A protein surface rich in charged groups poses a chemical problem for any binder: water already solvates those groups well, and a partner must repay the cost of displacing it. The site in this case lay on a two-component response regulator protein from Pirellulaceae, possibly a single domain of it. Acidic and basic side chains mingled there with nonpolar ones across helices, strands and loops. The binder was a nanobody, numbered here sequentially along its chain. All structures and binding effects described were computed, and none was measured.

Target sequence: MQSLHVLVIEDDVDFANTLEMTLRASHHHVTVTHNWLSVMAKLRTDDFDLIVADVETPTGNGLTALEFLNQDDAVAKIEKVFVTGRDDAETMRRCREMNAAYLHKTPRVFAELDEFVRSICNTPARVHA

Starting nanobody: QVQLVESGGGSVQAGGSLRLSCAASGNIDSIRYMGWFRQAPGKEREGVAALRRIGLVTYYADSVKGRFTVSLDNAKNTVYLQMNSLKPEDTALYYCAARDRRGGINALLEENYQYWGQGTQVTVSA

Folding the sequences together gives this model.
């Protein structure tokens, strides 16, 4: 299984730590950020295969932030998954429109995230004509 | 170290097609992107097309979108550039390049690439 370079955007330190530990246990390279200025700095200096982000942050809506950042084509082409306590139809719709996966924060979310990440590692043949 | 060998360059009339190939060899396991750059006489080298190996994600300069296609044959470690509807302004020396994880997310920024081929000439006559 290939190692991914994963950017985690989560302001809850305990939840971010658990996400990081789960991903590192599967031998992925993980960068954790807690604010959107750090995200912009990391995107300038490192490359990433996957963004794992929460929708709700103290400083704003993570969907709104990534919708804005996706105006940069290089950011838009990074795979995205939102891991969030939100379960309303509007949140799910915005994830779909961004071509981002959606995972609800339940006790099973870490297993579901690991399954999602494995699906990215095992699908190398997305041919773009 | 990584070695890149381009082929497929040549002369063609405007509206024609060419396919460039770039075979990669050496310690290629760490390579995350492969791409094509070009330099016309008297101009700076510019990014043309690139491919990220995980997910086979492609990137194109605006000037070539819809006309050029980059692809990868993982079994041969070879990246291709299919160039259709060629124009005289596409005349340039075309370089294959490869990069590891160093540098940011911009796949068409030459400063992010560590390994380079010697180039293959493409000439498009009016």
């Amino acid at each position: 299984m290939q190692s991914l370079h994963v950017l985690v955007i989560e302001d809850d330190v305990d939840f971010a730590n658990t996400l990081e530990m789960t991903l590192r246990a599967s031998h992925h390279h993980v960068t954790v950020t807690h604010n959107w200025l750090s995200v912009m700095a990391k995107l300038r200096t490192d490359d990433f295969d996957l963004i794992v982000a929460d929708v709700e942050t103290p400083t704003g809506n993570g969907l709104t932030a990534l919708e804005f950042l996706n105006q940069d084509d290089a950011v838009a082409k990074i795979e995205k998954v939102f891991v969030t306590g939100r379960d309303d139809a509007e949140t799910m719709r915005r994830c779909r429109e961004m071509n981002a996966a959606y995972l609800h924060k339940t006790p099973r979310v870490f297993a579901e995230l690991d399954e999602f990440v494995r699906s990215i590692c095992n699908t190398p043949a997305r041919v773009h004509a | 170290q990584v070695q890149l060998v381009e082929s497929g360059g040549g002369s063609v009339q405007a509206g024609g097609s060419l396919r460039l190939s770039c075979a990669a060899s050496g310690n290629i396991d760490s390579i995350r992107y492969m791409g094509w750059f070009r330099q016309a006489p008297g101009k700076e080298r510019e990014g043309v097309a690139a491919l990220r190996r995980i997910g086979l994600v492609t990137y194109y300069a605006d000037s070539v979108k819809g006309r050029f296609t980059v692809s990868l044959d993982n079994a041969k470690n070879t990246v291709y550039l299919q160039m259709n509807s060629l124009k005289p302004e596409d005349t340039a020396l075309y370089y294959c390049a490869a990069r590891d994880r160093r540098g940011g997310i911009n796949a068409l920024l030459e400063e992010n690439y560590q390994y380079w081929g010697q180039g293959t000439q493409v000439t498009v006559s009016a």

In the starting model, the nanobody's CDR1 met the target's Asp47 and Asp49, CDR2 lay against Lys77 and the chain ends, and CDR3 reached the helix bearing Leu43 and Arg44. Each mutant was made from the best design so far and compared with it.

R32S+R52L greatly reduced predicted binding. The nanobody's Arg32, in CDR1, had formed salt bridges with target Asp47 and Asp49, while Arg52, in CDR2, had hydrogen-bonded to the backbone of target Phe48 and Lys77. Serine is short and neutral, and a leucine side chain cannot donate hydrogen bonds. The mutant could not be placed reliably, and either replacement may have been responsible.

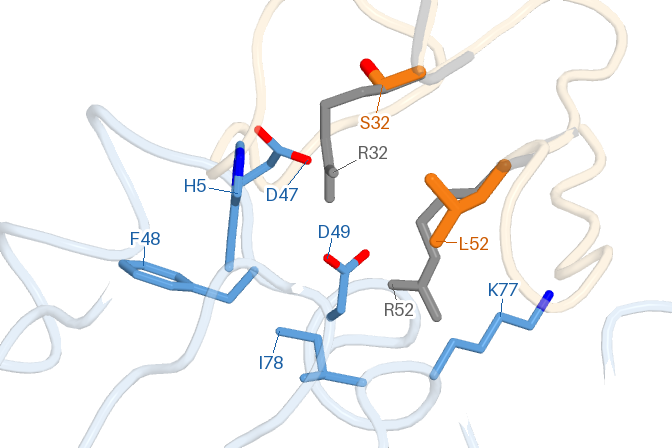
R32S+R52L laid onto the earlier pose near target Asp47, Phe48, Asp49 and Lys77, with old side chains gray, new ones orange and target residues blue. These views use one predicted model apiece and draw its polar contacts as dashes; a bond that most other predictions lack is treated as absent in the text.

Y33F+R52A was also predicted to weaken binding severely. In CDR1, Tyr33 had rested against target Asp47, and phenylalanine kept its ring while dropping the hydroxyl. Alanine removed Arg52's means of bonding to the target backbone. That seemed the larger chemical loss, although the effects were not separated and the mutant's pose was uncertain.

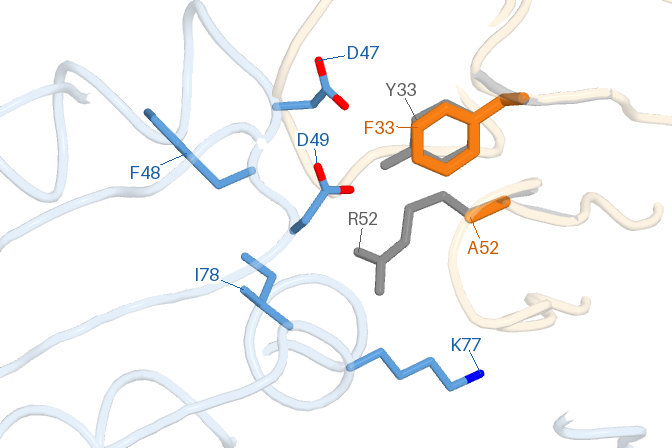
Y33F+R52A laid onto the earlier pose beside target Asp47, Phe48 and Lys77.

With R99N+I105P, both in CDR3, predicted binding fell steeply. The nanobody's Arg99 had only grazed target Asp47, but Ile105 had nestled among target Leu43, Asp47, Ala74, Val75 and Ile78, with a main-chain hydrogen bond to Leu43. Proline has no amide hydrogen and restricts the backbone, while asparagine gave up a positive charge. No dependable pose emerged to show which mattered.

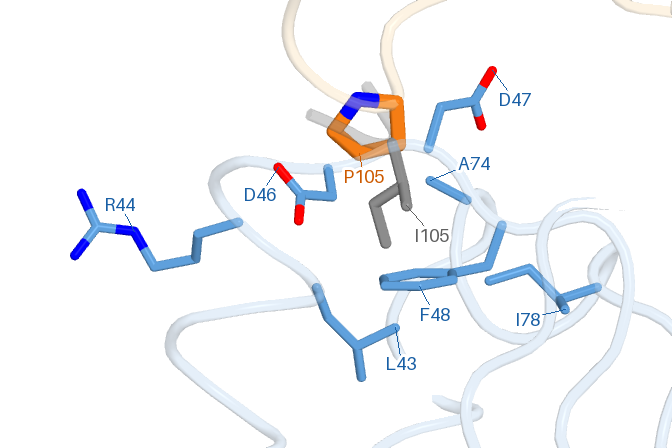
I105P with target Leu43, Asp47, Ala74 and Ile78.

I54Y reduced predicted binding by a wide margin. Ile54 of CDR2 had fitted against target Gln2, Leu4 and Asp49. A long, rigid phenol may have been too large for that space, though the mutant's placement was too doubtful to confirm a clash.

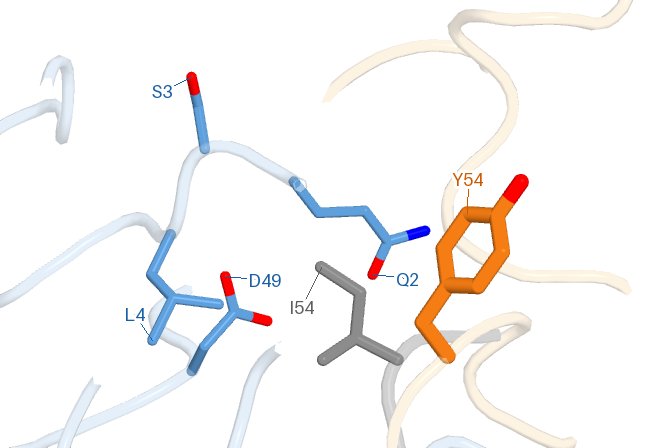
I54Y laid onto the earlier pose next to target Gln2, Leu4 and Asp49.

I105T was predicted to weaken binding greatly, and left no trustworthy pose. Threonine keeps isoleucine's branching but is shorter and carries a hydroxyl. It presumably suited the nonpolar patch of target Leu43, Ala74, Val75 and Ile78 less well, covering less of it and introducing a polar group.

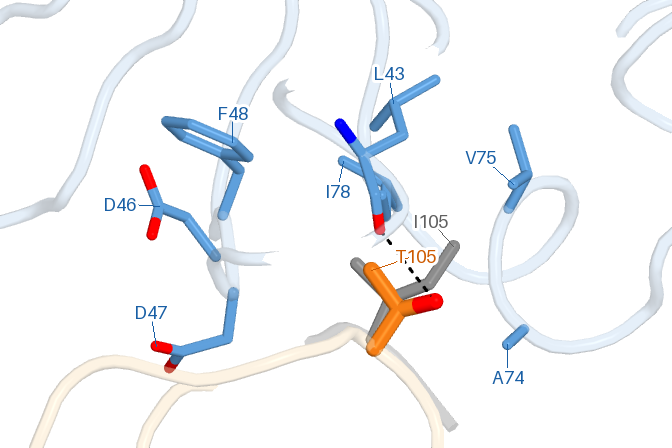
I105T among target Leu43, Ala74, Val75 and Ile78.

For L56D+I105L, predicted binding was reduced. Leu56 of CDR2 had leaned on Ala125 and Arg126 in the target's tail, and aspartate exchanged that nonpolar surface for a negative charge. Leucine at 105 preserved hydrophobicity but moved the branch point. The pose was again unreliable, so neither replacement could be singled out, and the starting nanobody remained the best design so far.

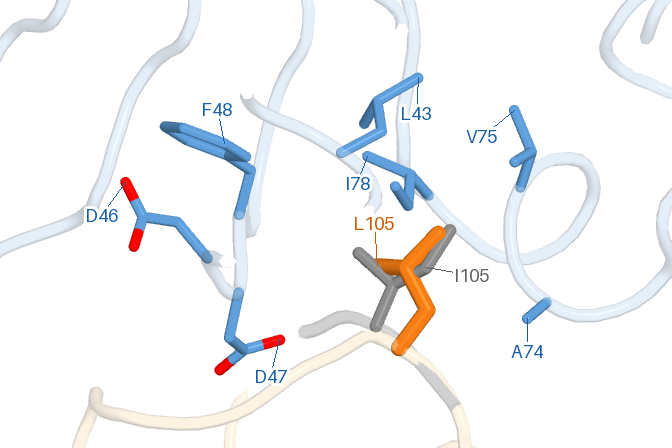
I105L alongside target Leu43, Ala74, Val75 and Ile78.

Y33K improved predicted binding. Where the nanobody's tyrosine had simply lain against target Asp47, lysine formed a salt bridge with it, so charge complementarity was the likely source of the gain. CDR3 also engaged more closely: Arg99 settled against Asp47, and Arg101 gained contact with target His29 and a main-chain hydrogen bond to Asp47. This mutant became the best design so far.

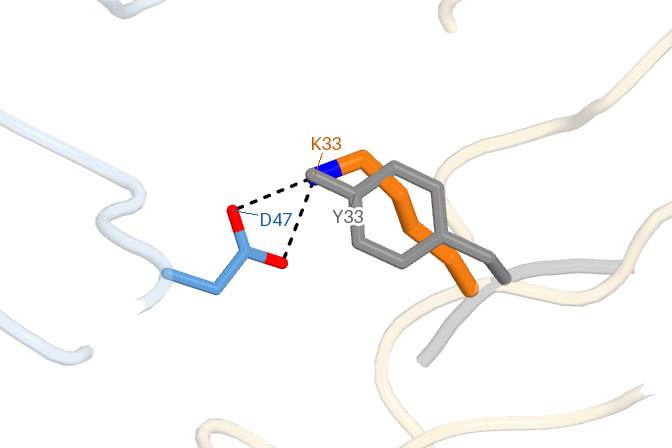
Y33K facing target Asp47.

G55K was predicted to strengthen binding further and was carried forward. Gly55 of CDR2 had merely brushed the target's tail, from Thr123 to Arg126. Lysine reached target Glu79 to form a salt bridge and also lay against Ile120 and Thr123. Its hydrocarbon stem and charged tip suited this mixed surface, apparently outweighing the like charge of nearby target Arg126.

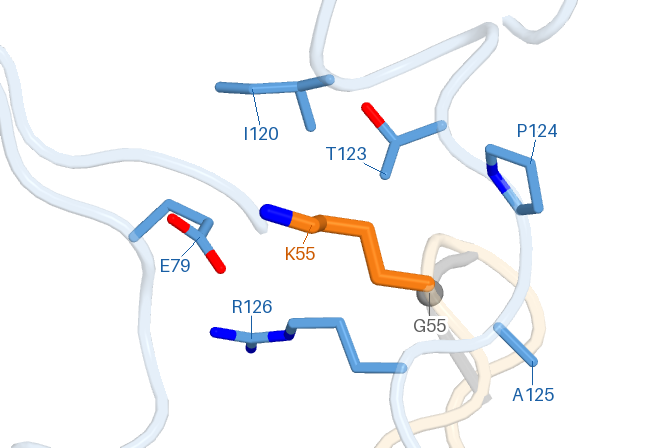
G55K with target Glu79, Ile120, Thr123 and Arg126.

I105P, now on its own, reduced predicted binding. Of the target residues that the nanobody's isoleucine had touched, proline retained just Ala74. The main-chain hydrogen bond to target Leu43 disappeared, as did the one between neighboring Gly104 and target Arg44. This part of CDR3 seemed to have lost its hold without finding another.

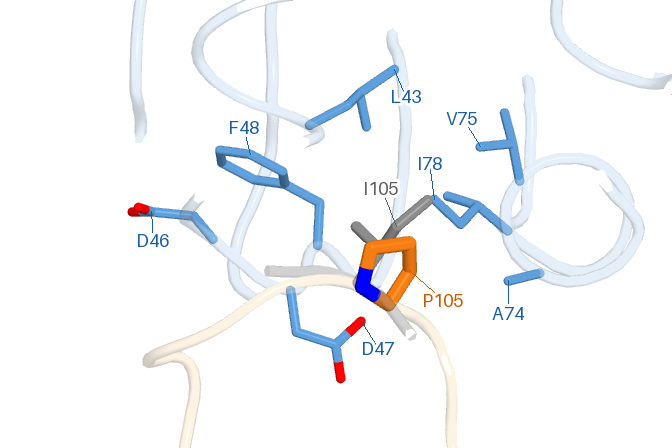
I105P near target Leu43, Ala74, Val75 and Ile78.

R52D caused a large drop in predicted binding. The nanobody's Arg52 had been hydrogen-bonded to the backbone of target Lys77. Aspartate cannot donate such a bond, and it would bring negative charge toward target Asp49 and Glu79. Both effects were plausible, but the mutant gave no credible pose in which to examine them.

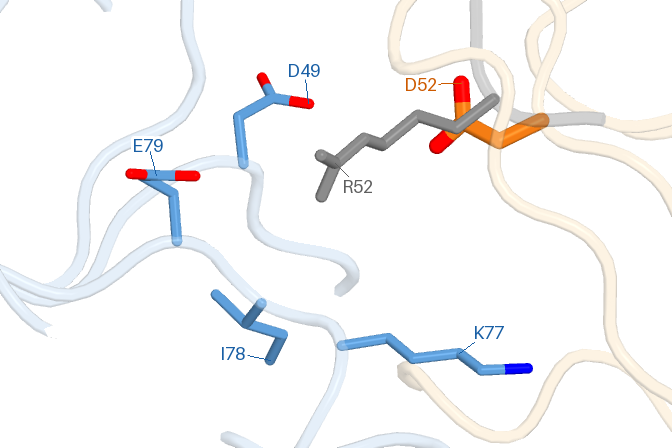
R52D near target Asp49, Lys77 and Glu79.

R101H+I105P improved predicted binding and became the best design so far. In CDR3, His101 kept the arginine's contacts with target His5 and His29, but traded a main-chain hydrogen bond with Asp47 for a backbone hydrogen bond involving target His5. Pro105 left the nonpolar patch to rest on target Arg44, Thr45 and Asp46. CDR1 took hold of the target's N terminus: Asp29 touched Met1 and paired backbones with Ser3, and Ile31 made a backbone hydrogen bond with Gln2. Meanwhile, the nanobody's Gly103 lost its main-chain bonds to target Thr45 and Asp46, and Ile54 left target Gln2. Because proline alone had been unfavorable in the same background, His101 appeared to enable this rearrangement, though it was never tested without proline.

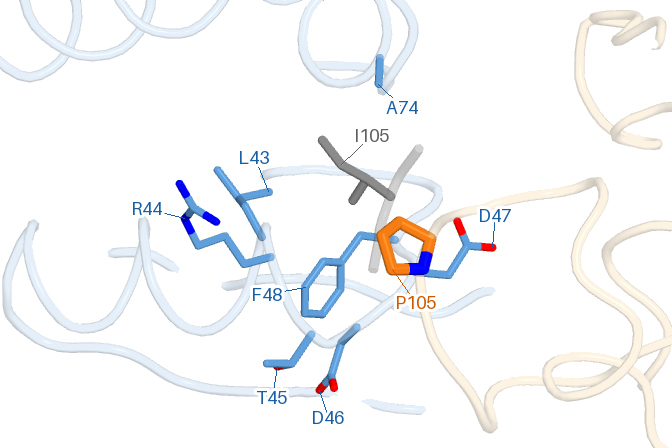
I105P beside target Leu43, Arg44, Thr45 and Asp46.

G104Y+P105W was predicted to weaken binding sharply. The nanobody's Gly104 had skimmed target Thr45, Asp46 and Asp47, next to the contact made by Pro105. Adjacent aromatic rings may have crowded this polar surface, or the loss of proline may have changed the loop's shape. The model could not settle on a position for the mutant.

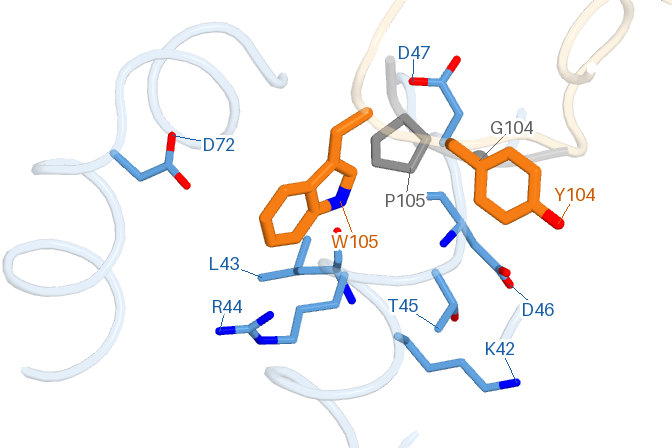
G104Y+P105W laid onto the earlier pose by target Arg44, Thr45, Asp46 and Asp47.

G104K left predicted binding essentially unchanged and was not retained. The new lysine lay against target Thr45 but formed no salt bridge with the nearby aspartates. Glycine was therefore dispensable at this CDR3 position, and added positive charge without a partner seemed to bring no benefit.

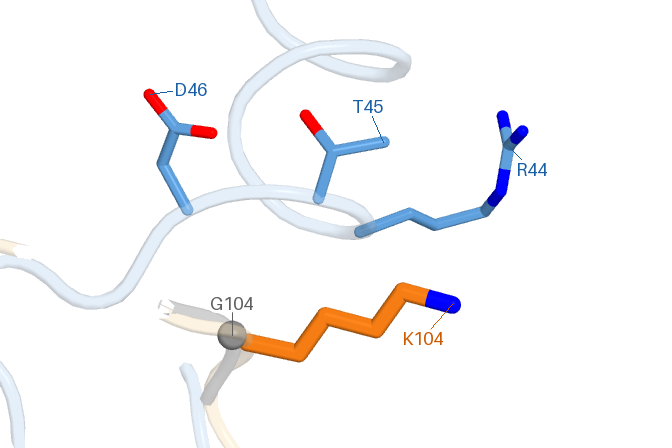
G104K next to target Arg44, Thr45 and Asp46.

Predicted binding was reduced by R99K. By this stage the nanobody's Arg99 both lay against target Asp47 and formed a salt bridge with it. Lysine kept the bridge but lost the packing, and the pose shifted. The nanobody's Asp29 and Ile31 released the target's N terminus, while Arg32 gained a hydrogen bond to the backbone of target Ser3, Ile54 regained Gln2, and His101 paired backbones with Asp47. Arginine's broad, flat guanidinium group probably helped set the orientation in a way that charge alone could not.

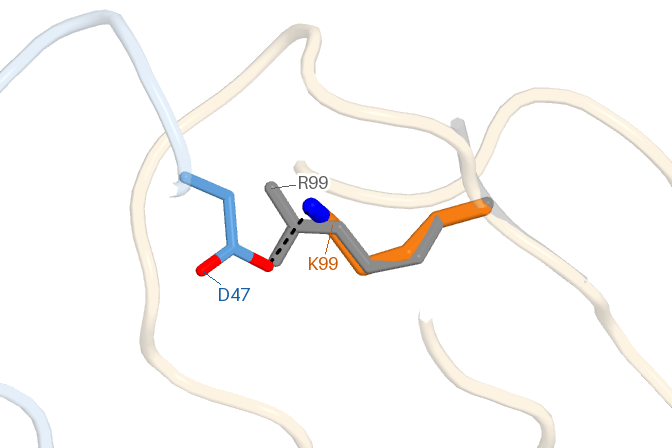
R99K at target Asp47, with the old binder laid onto the new pose.

G103Q was predicted to weaken binding drastically. Gly103 of CDR3 had only lightly touched target Thr45, Asp46 and Asp47, so its contacts did not explain the loss, and the mutant's pose was unresolved. The loop may have needed a backbone conformation readily available only to glycine, or lacked room for glutamine.

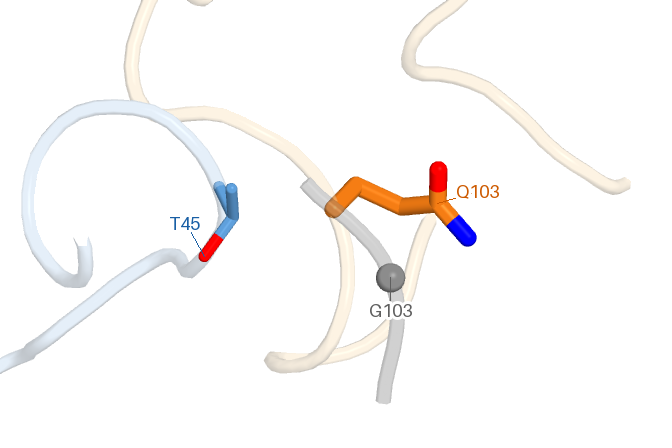
G103Q beside target Thr45.

D29L+R52G greatly reduced predicted binding. In CDR1, Leu29 lost the aspartate's hydrogen bond to the backbone of target Met1, but kept the packing there and the main-chain bond to Ser3, and added a backbone bond with Gln2. Gly52 made no lasting contact, whereas arginine had bonded to the backbone of target Lys77 and formed a salt bridge with Glu79. Nearby, the nanobody's Lys55 left target Ile120 and Ile54 regained Gln2. Removal of Arg52 was the likelier cause, in keeping with R52D.

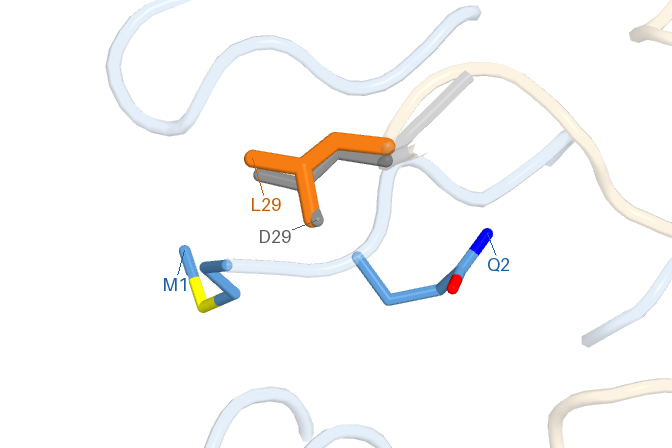
D29L with target Met1 and Gln2.

With R99Y, predicted binding was much reduced. Tyrosine still lay against target Asp47 and hydrogen-bonded to it, but the salt bridge was gone. The nanobody's Lys55 also lost its bridge to target Glu79, and Pro105 its contact with Arg44. Taken with R99K, this suggested that position 99 needed both arginine's charge and its shape.

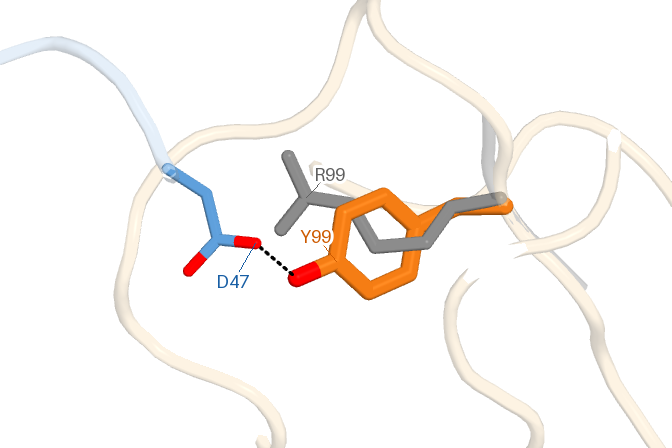
R99Y facing target Asp47.

L56V+A107T was predicted to strengthen binding and was kept. Neither position, in CDR2 and CDR3 respectively, touched the target consistently before or after. The nanobody's Arg32 even lost a hydrogen bond to the backbone of target Asp47, and Ile54 lost contact with Asp49, so the contacts did not account for the gain. Both new residues were beta-branched and might have steadied their loops, but neither was tested alone.

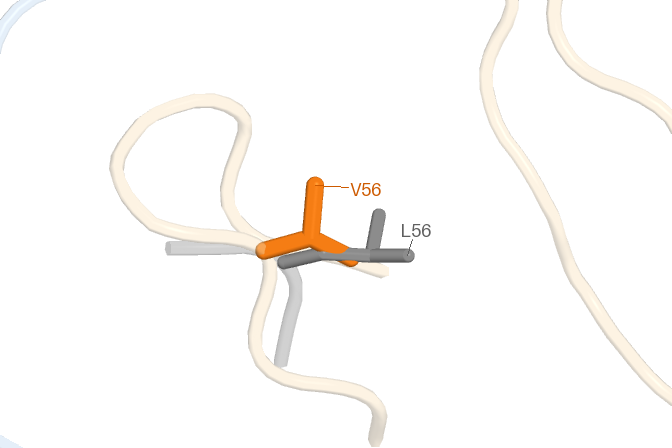
L56V, with no target residue close enough to be drawn.

That mutant was the best design overall, carrying Y33K+G55K+L56V+R101H+I105P+A107T. Its predicted binding was far better than that of the starting nanobody, and its interface was modelled with confidence.

Final nanobody: QVQLVESGGGSVQAGGSLRLSCAASGNIDSIRKMGWFRQAPGKEREGVAALRRIKVVTYYADSVKGRFTVSLDNAKNTVYLQMNSLKPEDTALYYCAARDHRGGPNTLLEENYQYWGQGTQVTVSA

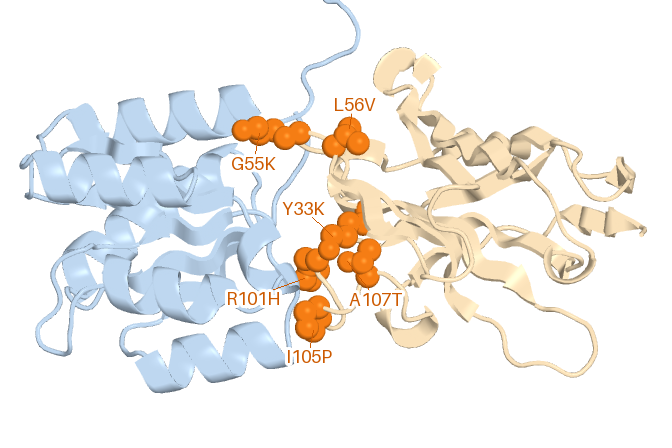
The whole final complex, with the target pale blue, the nanobody pale orange and side chains that differ from the start shown as orange spheres.

Above all, the predictions favored positive side chains placed to meet the target's carboxylates. Target Asp47 was the hub, engaged by the nanobody's Arg32, Lys33 and Arg99, with Arg32 also bridging to Asp49. Target Glu79 paired with the nanobody's Arg52 and Lys55, and Arg52 also bonded to the backbone of target Lys77, against which Val57 and Tyr59 of the nanobody rested. Around these charges, the models favored compact groups: Ile54 against target Leu4 and Cys121, His101 against target His5 and His29, and Pro105 against target Arg44 to Asp46. The backbone of the nanobody's Asp29 and Ile31 secured the target's N terminus.

The predictions argued against removing Arg52, exchanging Arg99 even for lysine, putting a bulky ring at 54, replacing Gly103 with glutamine, or placing aromatic residues at both 104 and 105. Position 105 depended on context, with isoleucine favored beside Arg101 and proline succeeding only together with His101. Extra positive charge was predicted to help where it found an acidic partner, as at 33 and 55, and made no difference at 104, where it found none.